# Design review: a minibinder for a Flavobacteriales bacilliredoxin

The starting design is a helical, 63-residue minibinder against a BrxA/BrxB family bacilliredoxin from Flavobacteriales.

Target sequence: MYPKDLYEPMKYDLVKHGFEDLKTSEEVEKFMSKEGLSILIVNSVCGCAAANARPAVKNSLNSVNRPKNLGTVFAGVDREAVDMARKYMLPFPASSPSIAIFKDGKLVHMIERHNIEGREMEDITSDIVSVYDKNSF

Starting design: SNYTDDEVRDVASRIRFFRELDPAYRRGTGKVALRMSDEEFEQARRQAEIALRIYEEVMRERQ

Modelled complex:
């Protein structure tokens, strides 16, 4: 939906760090069927995605307890995939950008846009890493 | 155009983000400009131009 020249570098920002770029419902279902800890970021053209959300999830990968499953869906681009991913995030309302952490396909933590916008990247990273540590076995 | 209200809001957020990169900051005197290469800033400028065209198109259609 958004033009490729707008969103393509924003997708690459995550893909170059090992995130799977999920474009369809089927790709999301396959991702969610994976065992263990997973992180899924709802990517966005929004300024706080660029300044806060993407930097924080990338920085969180320095953690010893980082998830092995890294995924992303892009709001306003891959609407089918975004809709499917949000079904796994119920009862949270739609939010972009947002950061969801799953254990064996079940939501264990959600960071919505209102807890991303206006927060330092380092504080968001700390929240994410805390969840990794709490859910590592 | 078939943009949702949320998609237009995200585009508006992108435009505001770039406009807050004050030209003085672009010259390396501001905190954001100090963290951005010339290439990254130029990419941000082009993306803001695209976002502005989308926003203006939608606003024209919804008049």
């Amino acid at each position: 939906m958004y033009p490729k020249d707008l969103y393509e570098p924003m997708k690459y920002d995550l893909v170059k760090h090992g995130f799977e770029d999920l474009k369809t419902s089927e790709e999301v279902e396959k991702f969610m069927s994976k065992e263990g800890l997973s992180i899924l970021i709802v990517n966005s053209v929004c300024g706080c995605a660029a300044a806060n959300a993407r930097p924080a999830v990338k920085n969180s990968l320095n953690s010893v307890n980082r998830p092995k499953n890294l995924g992303t869906v892009f709001a306003g681009v891959d609407r089918e995939a975004v809709d499917m991913a949000r079904k796994y995030m119920l009862p949270f309302p739609a939010s972009s950008p947002s950061i969801a952490i799953f254990k064996d396909g079940k939501l264990v933590h959600m960071i919505e846009r209102h807890n991303i916008e206006g927060r330092e990247m380092e504080d968001i990273t700390s929240d994410i890493v805390s969840v990794y540590d709490k859910n590592s076995f | 155009s078939n943009y949702t209200d949320d998609e237009v809001r995200d585009v508006a957020s992108r435009i505001r983000f770039f406009r807050e990169l004050d030209p003085a900051y672009r010259r390396g005197t501001g905190k954001v400009a100090l963290r951005m290469s010339d290439e990254e800033f130029e990419q941000a400028r082009r993306q803001a131009e695209i976002a502005l065209r989308i926003y203006e198109e939608v606003m024209r259609e919804r008049q």

The binder's helix 1 lies along the target's Ser44 to Ala50 stretch, with acidic side chains reaching target Arg79 and Arg113. Its N-terminal loop meets the target's Met1 and Tyr2, while helix 3 rests on the target's Pro3, Asp5, Leu6 and Pro9.

All structures and binding effects here are computed, not measured, and may be mistaken. Each candidate is compared with the parent, the best design so far, and its edits carry forward only if it replaces that parent. Edits always refer to binder residues.

## 1. Ser13Trp, Gln47Glu, Ile54Tyr

Binder Ser13 touches target Cys46 and hydrogen-bonds to the target's Gly47 backbone. On helix 3, Gln47 bonds to the backbone of target Leu6, and Ile54 meets target Pro3.

The predicted affinity falls far short of the parent's, and no reliable pose emerges. Tryptophan may be too large for a site so close to the target's backbone.

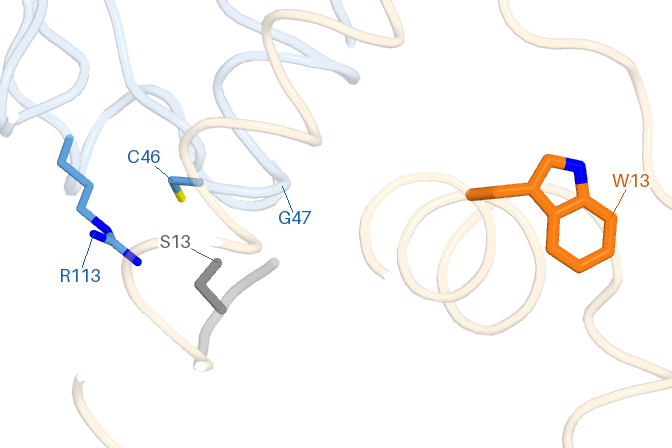
Ser13Trp overlaid on the parent's pose near target Cys46, Gly47 and Arg113, with the old side chain gray, the new one orange and target residues blue. These views use one predicted model apiece and draw its polar contacts as dashes; the text follows the consensus of the predictions, so the two can differ.

## 2. Glu7Tyr, Asp10Tyr, Arg14Phe

These edits line helix 1 with aromatics. Binder Glu7 pairs with target Arg79, Asp10 pairs with target Arg113 and hydrogen-bonds to target Ser44 and Ser96, and Arg14 lies against target Met10 and Val45.

The combination is likely a major setback. The model cannot place it with confidence, perhaps because bulky rings displace a fitted polar network.

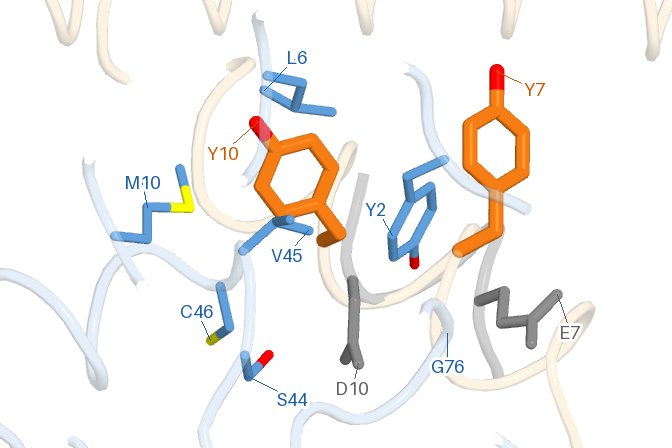
Asp10Tyr and Glu7Tyr overlaid on the parent's pose near target Tyr2 and Ser44 to Cys46.

## 3. Val11Trp, Gln43Glu, Gln47Val

Binder Val11 touches target Tyr2, while the helix 3 glutamines cover target Pro9 and Leu6.

This variant is predicted to be a much weaker binder, with no dependable pose. Tryptophan crowding the target's Tyr2 is one possible cause.

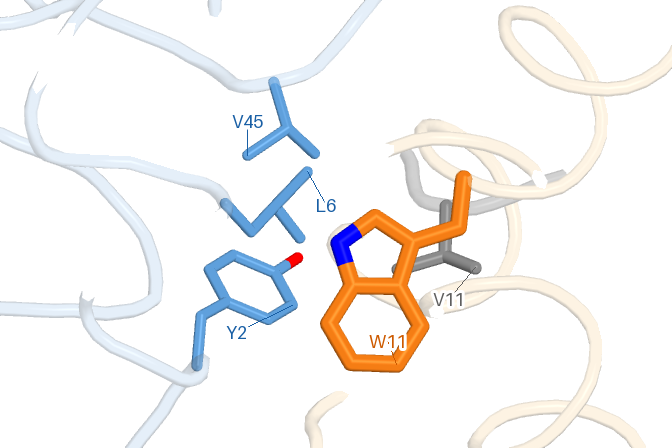
Val11Trp overlaid on the parent's pose beside target Tyr2, Leu6 and Val45.

## 4. Asn2Met, Gln47Asn, Ile50Leu

Binder Asn2 only grazes target Met1 and Arg79. Gln47 bonds to target Leu6, and Ile50 spans target Pro3, Asp5 and Leu6.

In the model, this looks like a worse binder than the parent. The binder's Met2 gains a backbone hydrogen bond to target Arg79, and Asn47 touches target Leu6 and Met10 but loses the bond to Leu6. Binder Leu50 leaves target Pro3, and Arg14 trades its packing for a bond to the target's Val45 backbone. The losses apparently outweigh the gains.

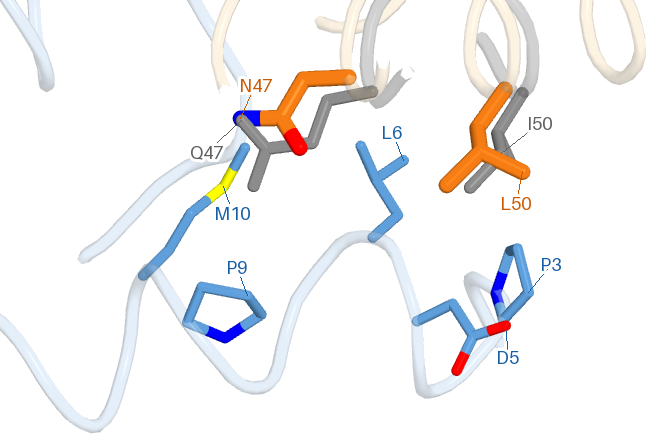
Gln47Asn and Ile50Leu against target Pro3, Asp5, Leu6, Pro9 and Met10.

## 5. Thr4Ser, Ser13Arg, Gln47Ser

Binder Thr4 has no lasting target contact, whereas Ser13 and Gln47 bond to the backbones of target Gly47 and Leu6.

Relative to the parent, predicted binding deteriorates sharply, and the placement is uncertain. Arginine may be too long for position 13, and serine too short for position 47.

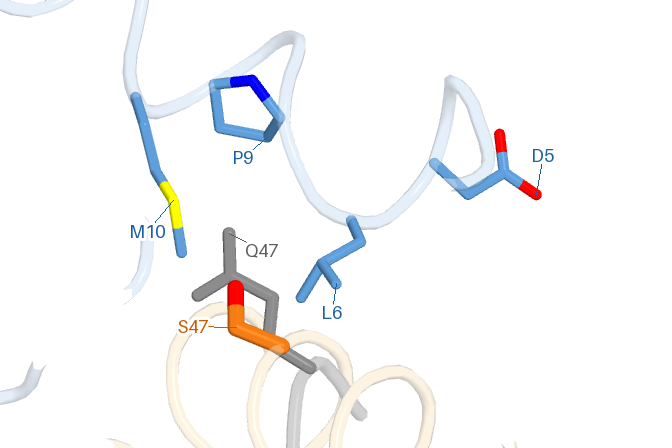
Gln47Ser overlaid on the parent's pose near target Leu6, Pro9 and Met10.

## 6. Glu7Leu, Ser13Ala, Ile54Val

Binder Glu7 contacts target Tyr2, Gly76 and Arg79, Ser13 bonds to target Gly47, and Ile54 touches target Pro3.

This sequence is expected to bind far more loosely and yields no trustworthy pose. Removing a carboxylate and a hydroxyl together may leave too little to orient helix 1.

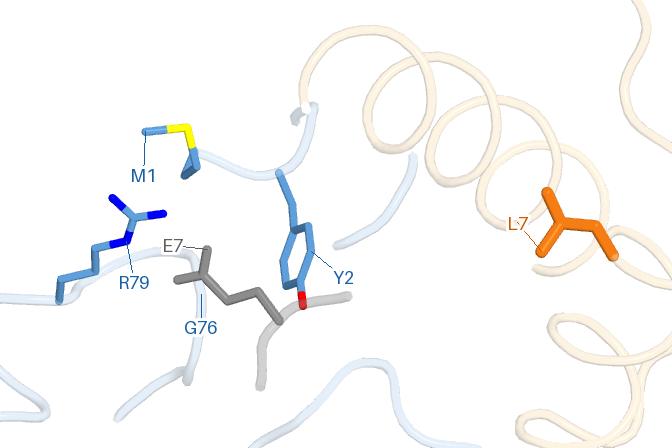
Glu7Leu overlaid on the parent's pose near target Tyr2, Gly76 and Arg79.

## 7. Tyr3Phe, Glu7Pro, Val11Ile

All three binder positions touch target Tyr2, and Tyr3 also hydrogen-bonds to the backbone of target Met1.

The computed affinity trails the parent's by a wide margin, with no settled pose. Phenylalanine lacks a hydroxyl and proline can distort a helix, so the grip on the target's N-terminus may suffer.

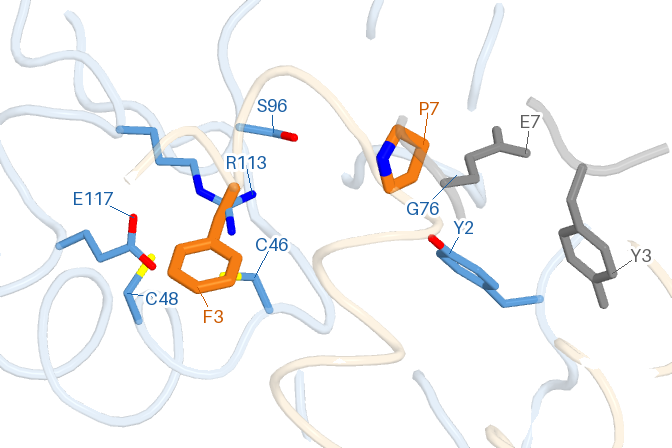
Tyr3Phe and Glu7Pro overlaid on the parent's pose, with target Tyr2, Gly76, Ser96 and Arg113.

## 8. Asp10Lys, Arg14Glu, Ile54Val

Two helix 1 charges are reversed: Asp10, which pairs with target Arg113, and Arg14, which lies near target Arg54. Binder Ile54, on target Pro3, is shortened.

These edits are likely a severe setback, and the docking is unresolved. Lysine facing the target's Arg113 plausibly turns attraction into repulsion.

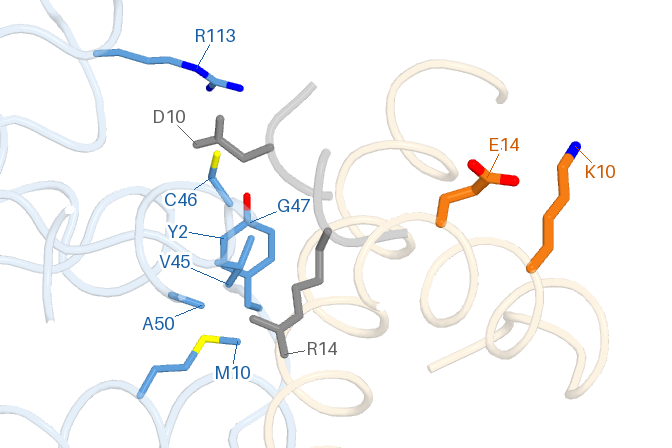
Asp10Lys and Arg14Glu overlaid on the parent's pose near target Met10, Val45 and Arg113.

## 9. Glu7Asp, Gln47Asn, Ile54Thr

Each binder side chain shrinks: Glu7 at target Arg79, Gln47 at target Leu6 and Ile54 at target Pro3.

The variant is modelled as a far weaker binder, without a credible pose. Small losses of reach on both helices may add up.

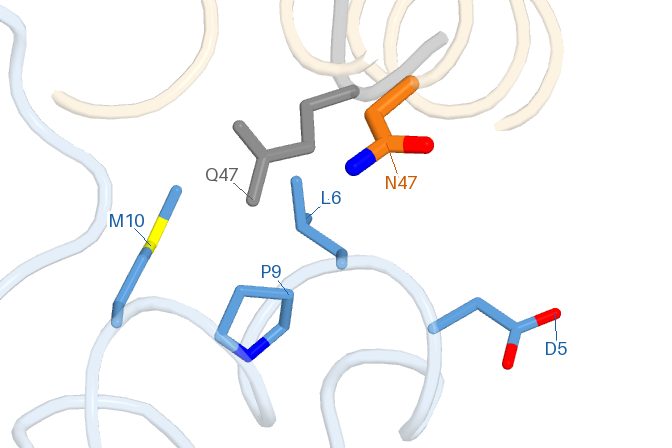
Gln47Asn overlaid on the parent's pose beside target Leu6, Pro9 and Met10.

## 10. Glu7Lys, Arg9Asn, Ile54Leu

Binder Glu7 forms a salt bridge with target Arg79, Arg9 sits near the like-charged target Arg113, and Ile54 rests on target Pro3.

The prediction makes this look like a much worse binder, with no clear placement. Any relief near the target's Arg113 may be outweighed by bringing lysine toward its Arg79.

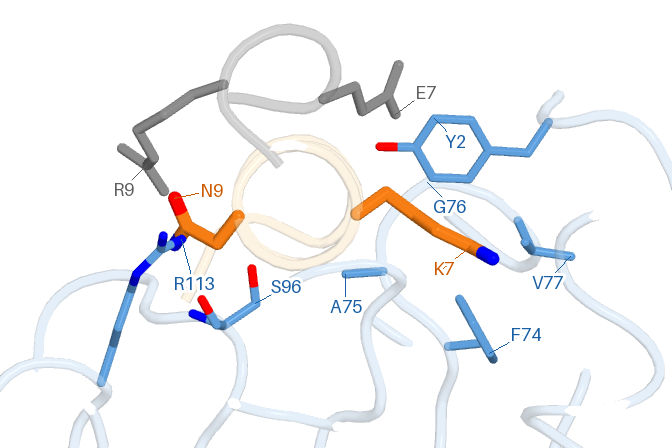
Glu7Lys and Arg9Asn overlaid on the parent's pose near target Tyr2, Gly76 and Arg113.

## 11. Tyr3Gln, Arg9Asn, Asp10Trp

Binder Tyr3 covers target Met1 and Tyr2. Arg9 and Asp10 both lie by target Arg113, with Asp10 also bonding to target Ser44 and Ser96.

Computed binding deteriorates greatly, and no convincing complex forms. As in candidate 2, a large ring at position 10 may not fit its polar surroundings.

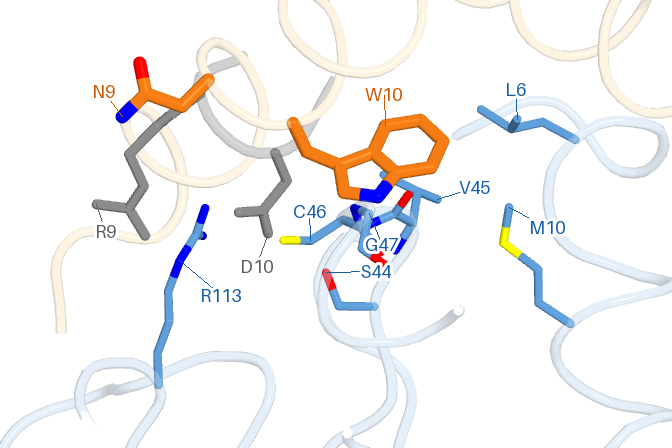
Asp10Trp and Arg9Asn overlaid on the parent's pose near target Ser44, Cys46 and Arg113.

## 12. Phe17Trp, Gln43Met, Gln47Glu

Binder Phe17 lies on target Gly47 and Ala50, Gln43 on target Pro9, and Gln47 on target Leu6.

The sequence is predicted to bind much more loosely, and its pose is unreliable. Glutamate may suit the nonpolar patch around target Leu6 poorly, or tryptophan may overfill position 17.

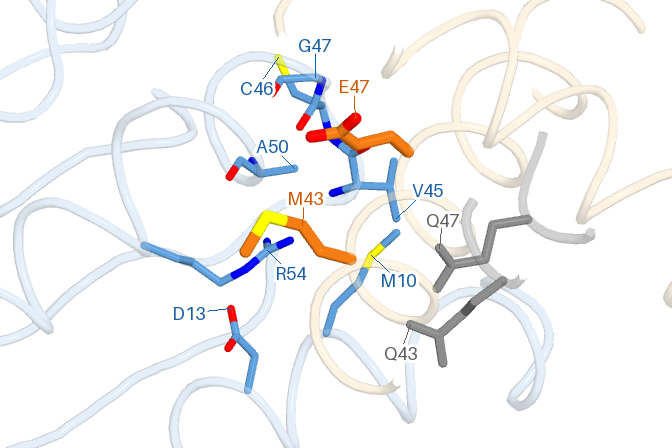
Gln47Glu and Gln43Met overlaid on the parent's pose, with target Met10, Asp13, Ala50 and Arg54.

## 13. Arg14Tyr, Tyr25Arg, Gln47Leu

Binder Arg14 touches target Met10 and Val45 close to target Arg54. Tyr25 makes no persistent contact, and Gln47 bonds to target Leu6.

The predicted affinity exceeds the parent's, and this candidate becomes the parent. Binder Tyr14 rests on target Met10 and Ala50, Leu47 covers target Leu6, Pro9 and Met10, and Arg25 stays off the interface. Binder Phe17 now reaches target Ala51, while Asp10 gains target Val45 and loses its bond to Ser44. Better nonpolar packing and less charge repulsion probably help, though no edit is isolated.

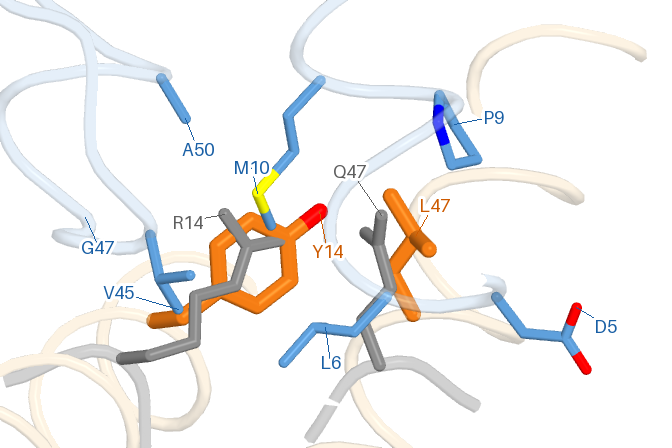
Arg14Tyr and Gln47Leu around target Leu6, Pro9, Met10 and Ala50.

## 14. Asn2Asp, Leu34Lys, Gln43Met

Binder Asn2 now shares a backbone hydrogen bond with target Met1. Leu34, on helix 2, has no stable contact, and Gln43 touches target Pro9.

The set is likely a wash, so the parent stays. Binder Met43 keeps the same partner and Lys34 finds none. Asp2 loses its bond to target Met1 as binder Tyr3 regains one, which may be an even trade.

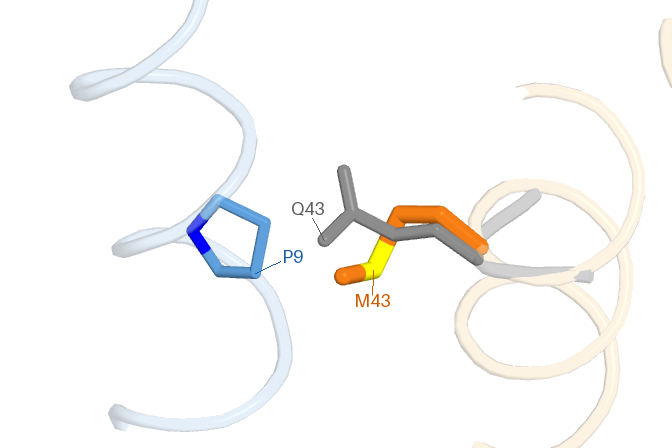
Gln43Met beside target Pro9.

## 15. Tyr14Phe, Leu34Lys, Leu47Gln

Binder Tyr14 touches target Met10 and Ala50, Leu47 spans target Leu6, Pro9 and Met10, and Leu34 is off the interface.

The variant is predicted to be about as effective a binder as the parent, which is retained. Binder Phe14 keeps only target Met10, while Gln47 gives up Met10 and restores the bond to target Leu6. This suggests that the hydroxyl at 14 and leucine at 47 are dispensable, and that replacing Arg14 may have mattered more in candidate 13.

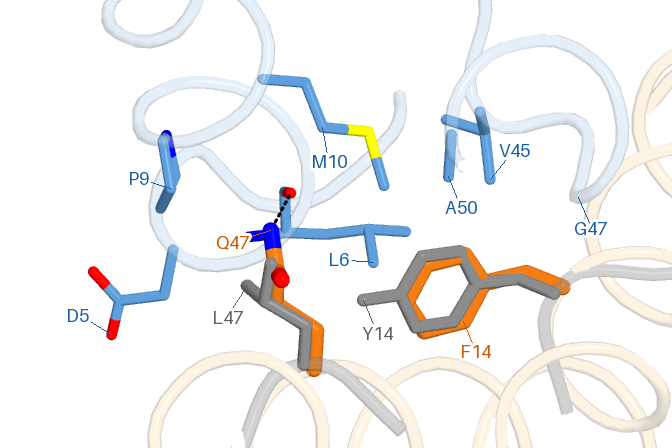
Leu47Gln and Tyr14Phe near target Leu6, Pro9, Met10 and Ala50.

## 16. Phe17Glu, Leu34Ile, Ile50Phe

Binder Phe17 covers target Gly47, Ala50 and Ala51, Ile50 touches target Asp5 and Leu6, and Leu34 has no regular partner.

The modelled variant looks like a far worse binder. Binder Glu17 retains only target Gly47, and Phe50 trades target Asp5 for Pro3. Putting a charge in place of the ring over the target's alanines is the likeliest cost, though the other edits may contribute.

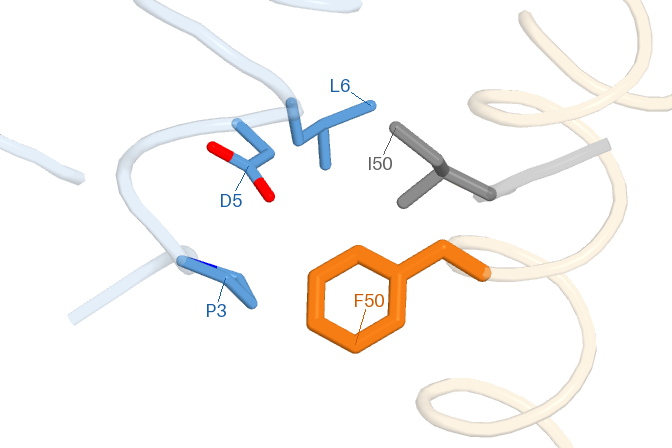
Ile50Phe against target Pro3, Asp5 and Leu6.

## 17. Asn2Asp, Pro23Ala, Gln43Met

Binder Asn2 bonds to target Met1, and Gln43 touches target Pro9. Pro23 sits in helix 1 without a steady target contact.

Predicted binding improves, making this the new parent. Binder Asp2 and Met43 behave as in candidate 14, and Arg35 gains a hydrogen bond to the target's Ala51 backbone. The two candidates differ only at positions 23 and 34, neither of which holds the target, so the effect is probably indirect. Alanine may steady the helix, or Lys34 may have masked a gain earlier.

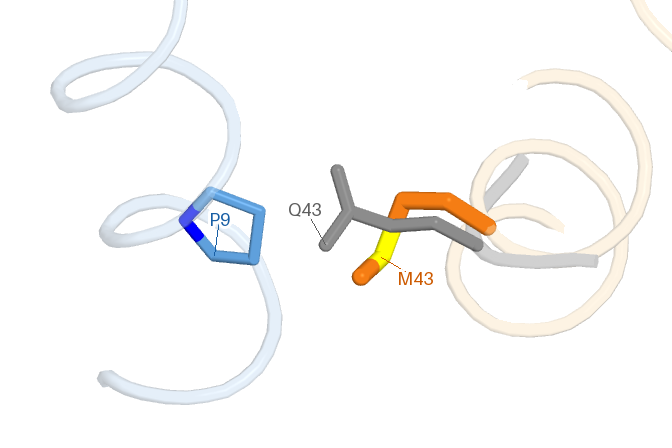
Gln43Met next to target Pro9.

## 18. Ser13Val, Arg35Pro, Leu47Tyr

Binder Ser13 and Arg35 bond to the backbones of target Gly47 and Ala51, and Arg35 also touches target Met121. Leu47 covers target Leu6, Pro9 and Met10.

This sequence is expected to bind far more loosely. Both hydrogen bonds vanish, and binder Pro35 loses touch with the target. Tyr47 keeps leucine's partners, but binder Met43 leaves target Pro9 and Tyr14 leaves target Ala50. The missing bonds, and perhaps proline's disturbance of helix 2, could explain the drop.

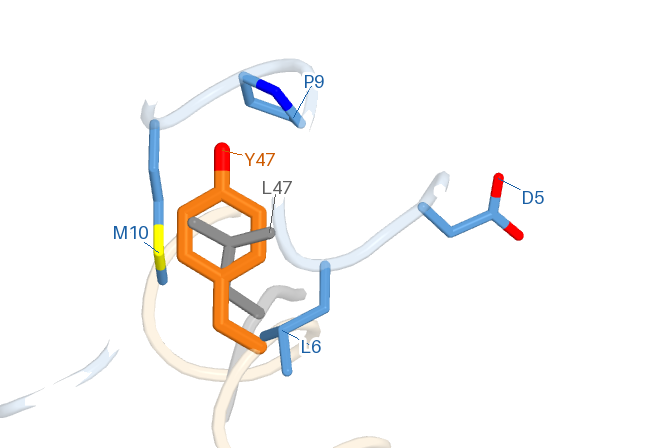
Leu47Tyr against target Leu6, Pro9 and Met10.

## 19. Asp2Glu, Glu7Asp, Asp10Asn

Binder Asp2 merely brushes target Met1, while Glu7 and Asp10 form salt bridges with target Arg79 and Arg113.

The predicted affinity roughly equals the parent's, and the edits are not kept. Both salt bridges disappear, but binder Asp7 and Asn10 hydrogen-bond to target Tyr2, and Glu2 takes over from Tyr3 in bonding to target Met1. Compact polar residues can apparently compensate in this parent, although Glu7Asp was part of a far weaker prediction in candidate 9.

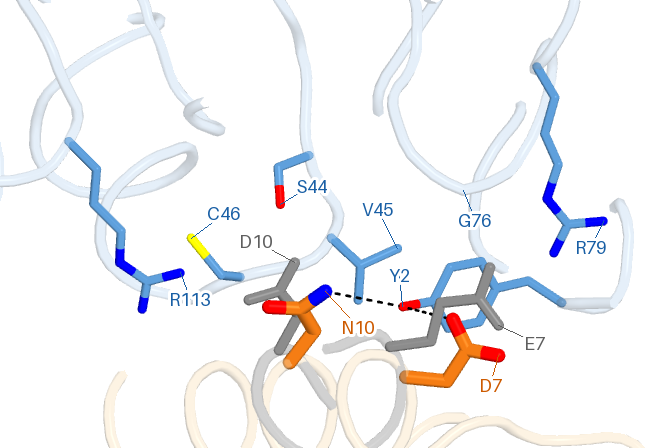
Asp10Asn and Glu7Asp near target Tyr2, Arg79 and Arg113.

## The best design

Candidate 17 is the best overall, with a confidently modelled interface and far stronger predicted binding than the start. It carries Asn2Asp, Arg14Tyr, Pro23Ala, Tyr25Arg, Gln43Met and Gln47Leu.

Final design: SDYTDDEVRDVASYIRFFRELDAARRRGTGKVALRMSDEEFEMARRLAEIALRIYEEVMRERQ

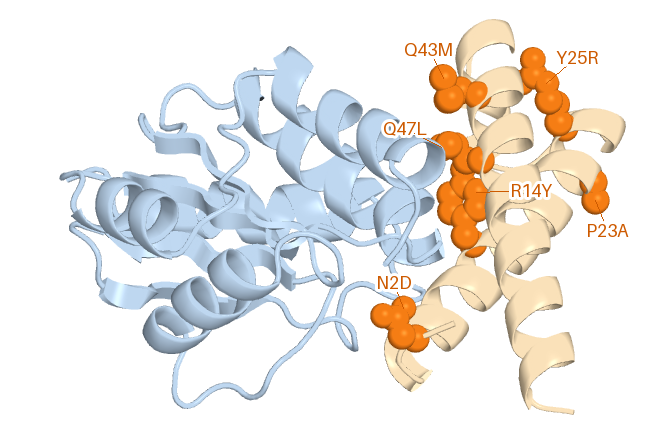
The final complex, with the target pale blue, the binder pale orange and side chains that differ from the start as orange spheres.

## What this target wants

Because edits came in groups, preferences at single positions are inferences. The predictions favor a nonpolar core, with tyrosine or phenylalanine at binder position 14 over target Met10, and Phe17 over target Gly47, Ala50 and Ala51. On helix 3, leucine or glutamine at 47 covers target Leu6, methionine or glutamine at 43 meets target Pro9, and isoleucines at 50 and 54 complete the patch.

Around this core, they favor compact acidic or polar residues at binder positions 7 and 10, and Tyr3 and Val11 against the target's N-terminus. Binder Ser13 and Arg35 bond to the target's backbone, and Lys31 pairs with target Glu120. Every candidate that replaces Ser13 is predicted to be far weaker.

The predictions disfavor lysine or large rings at binder positions 7 and 10, tryptophan at 11, glutamate at 17 or 47, and new prolines in the helices.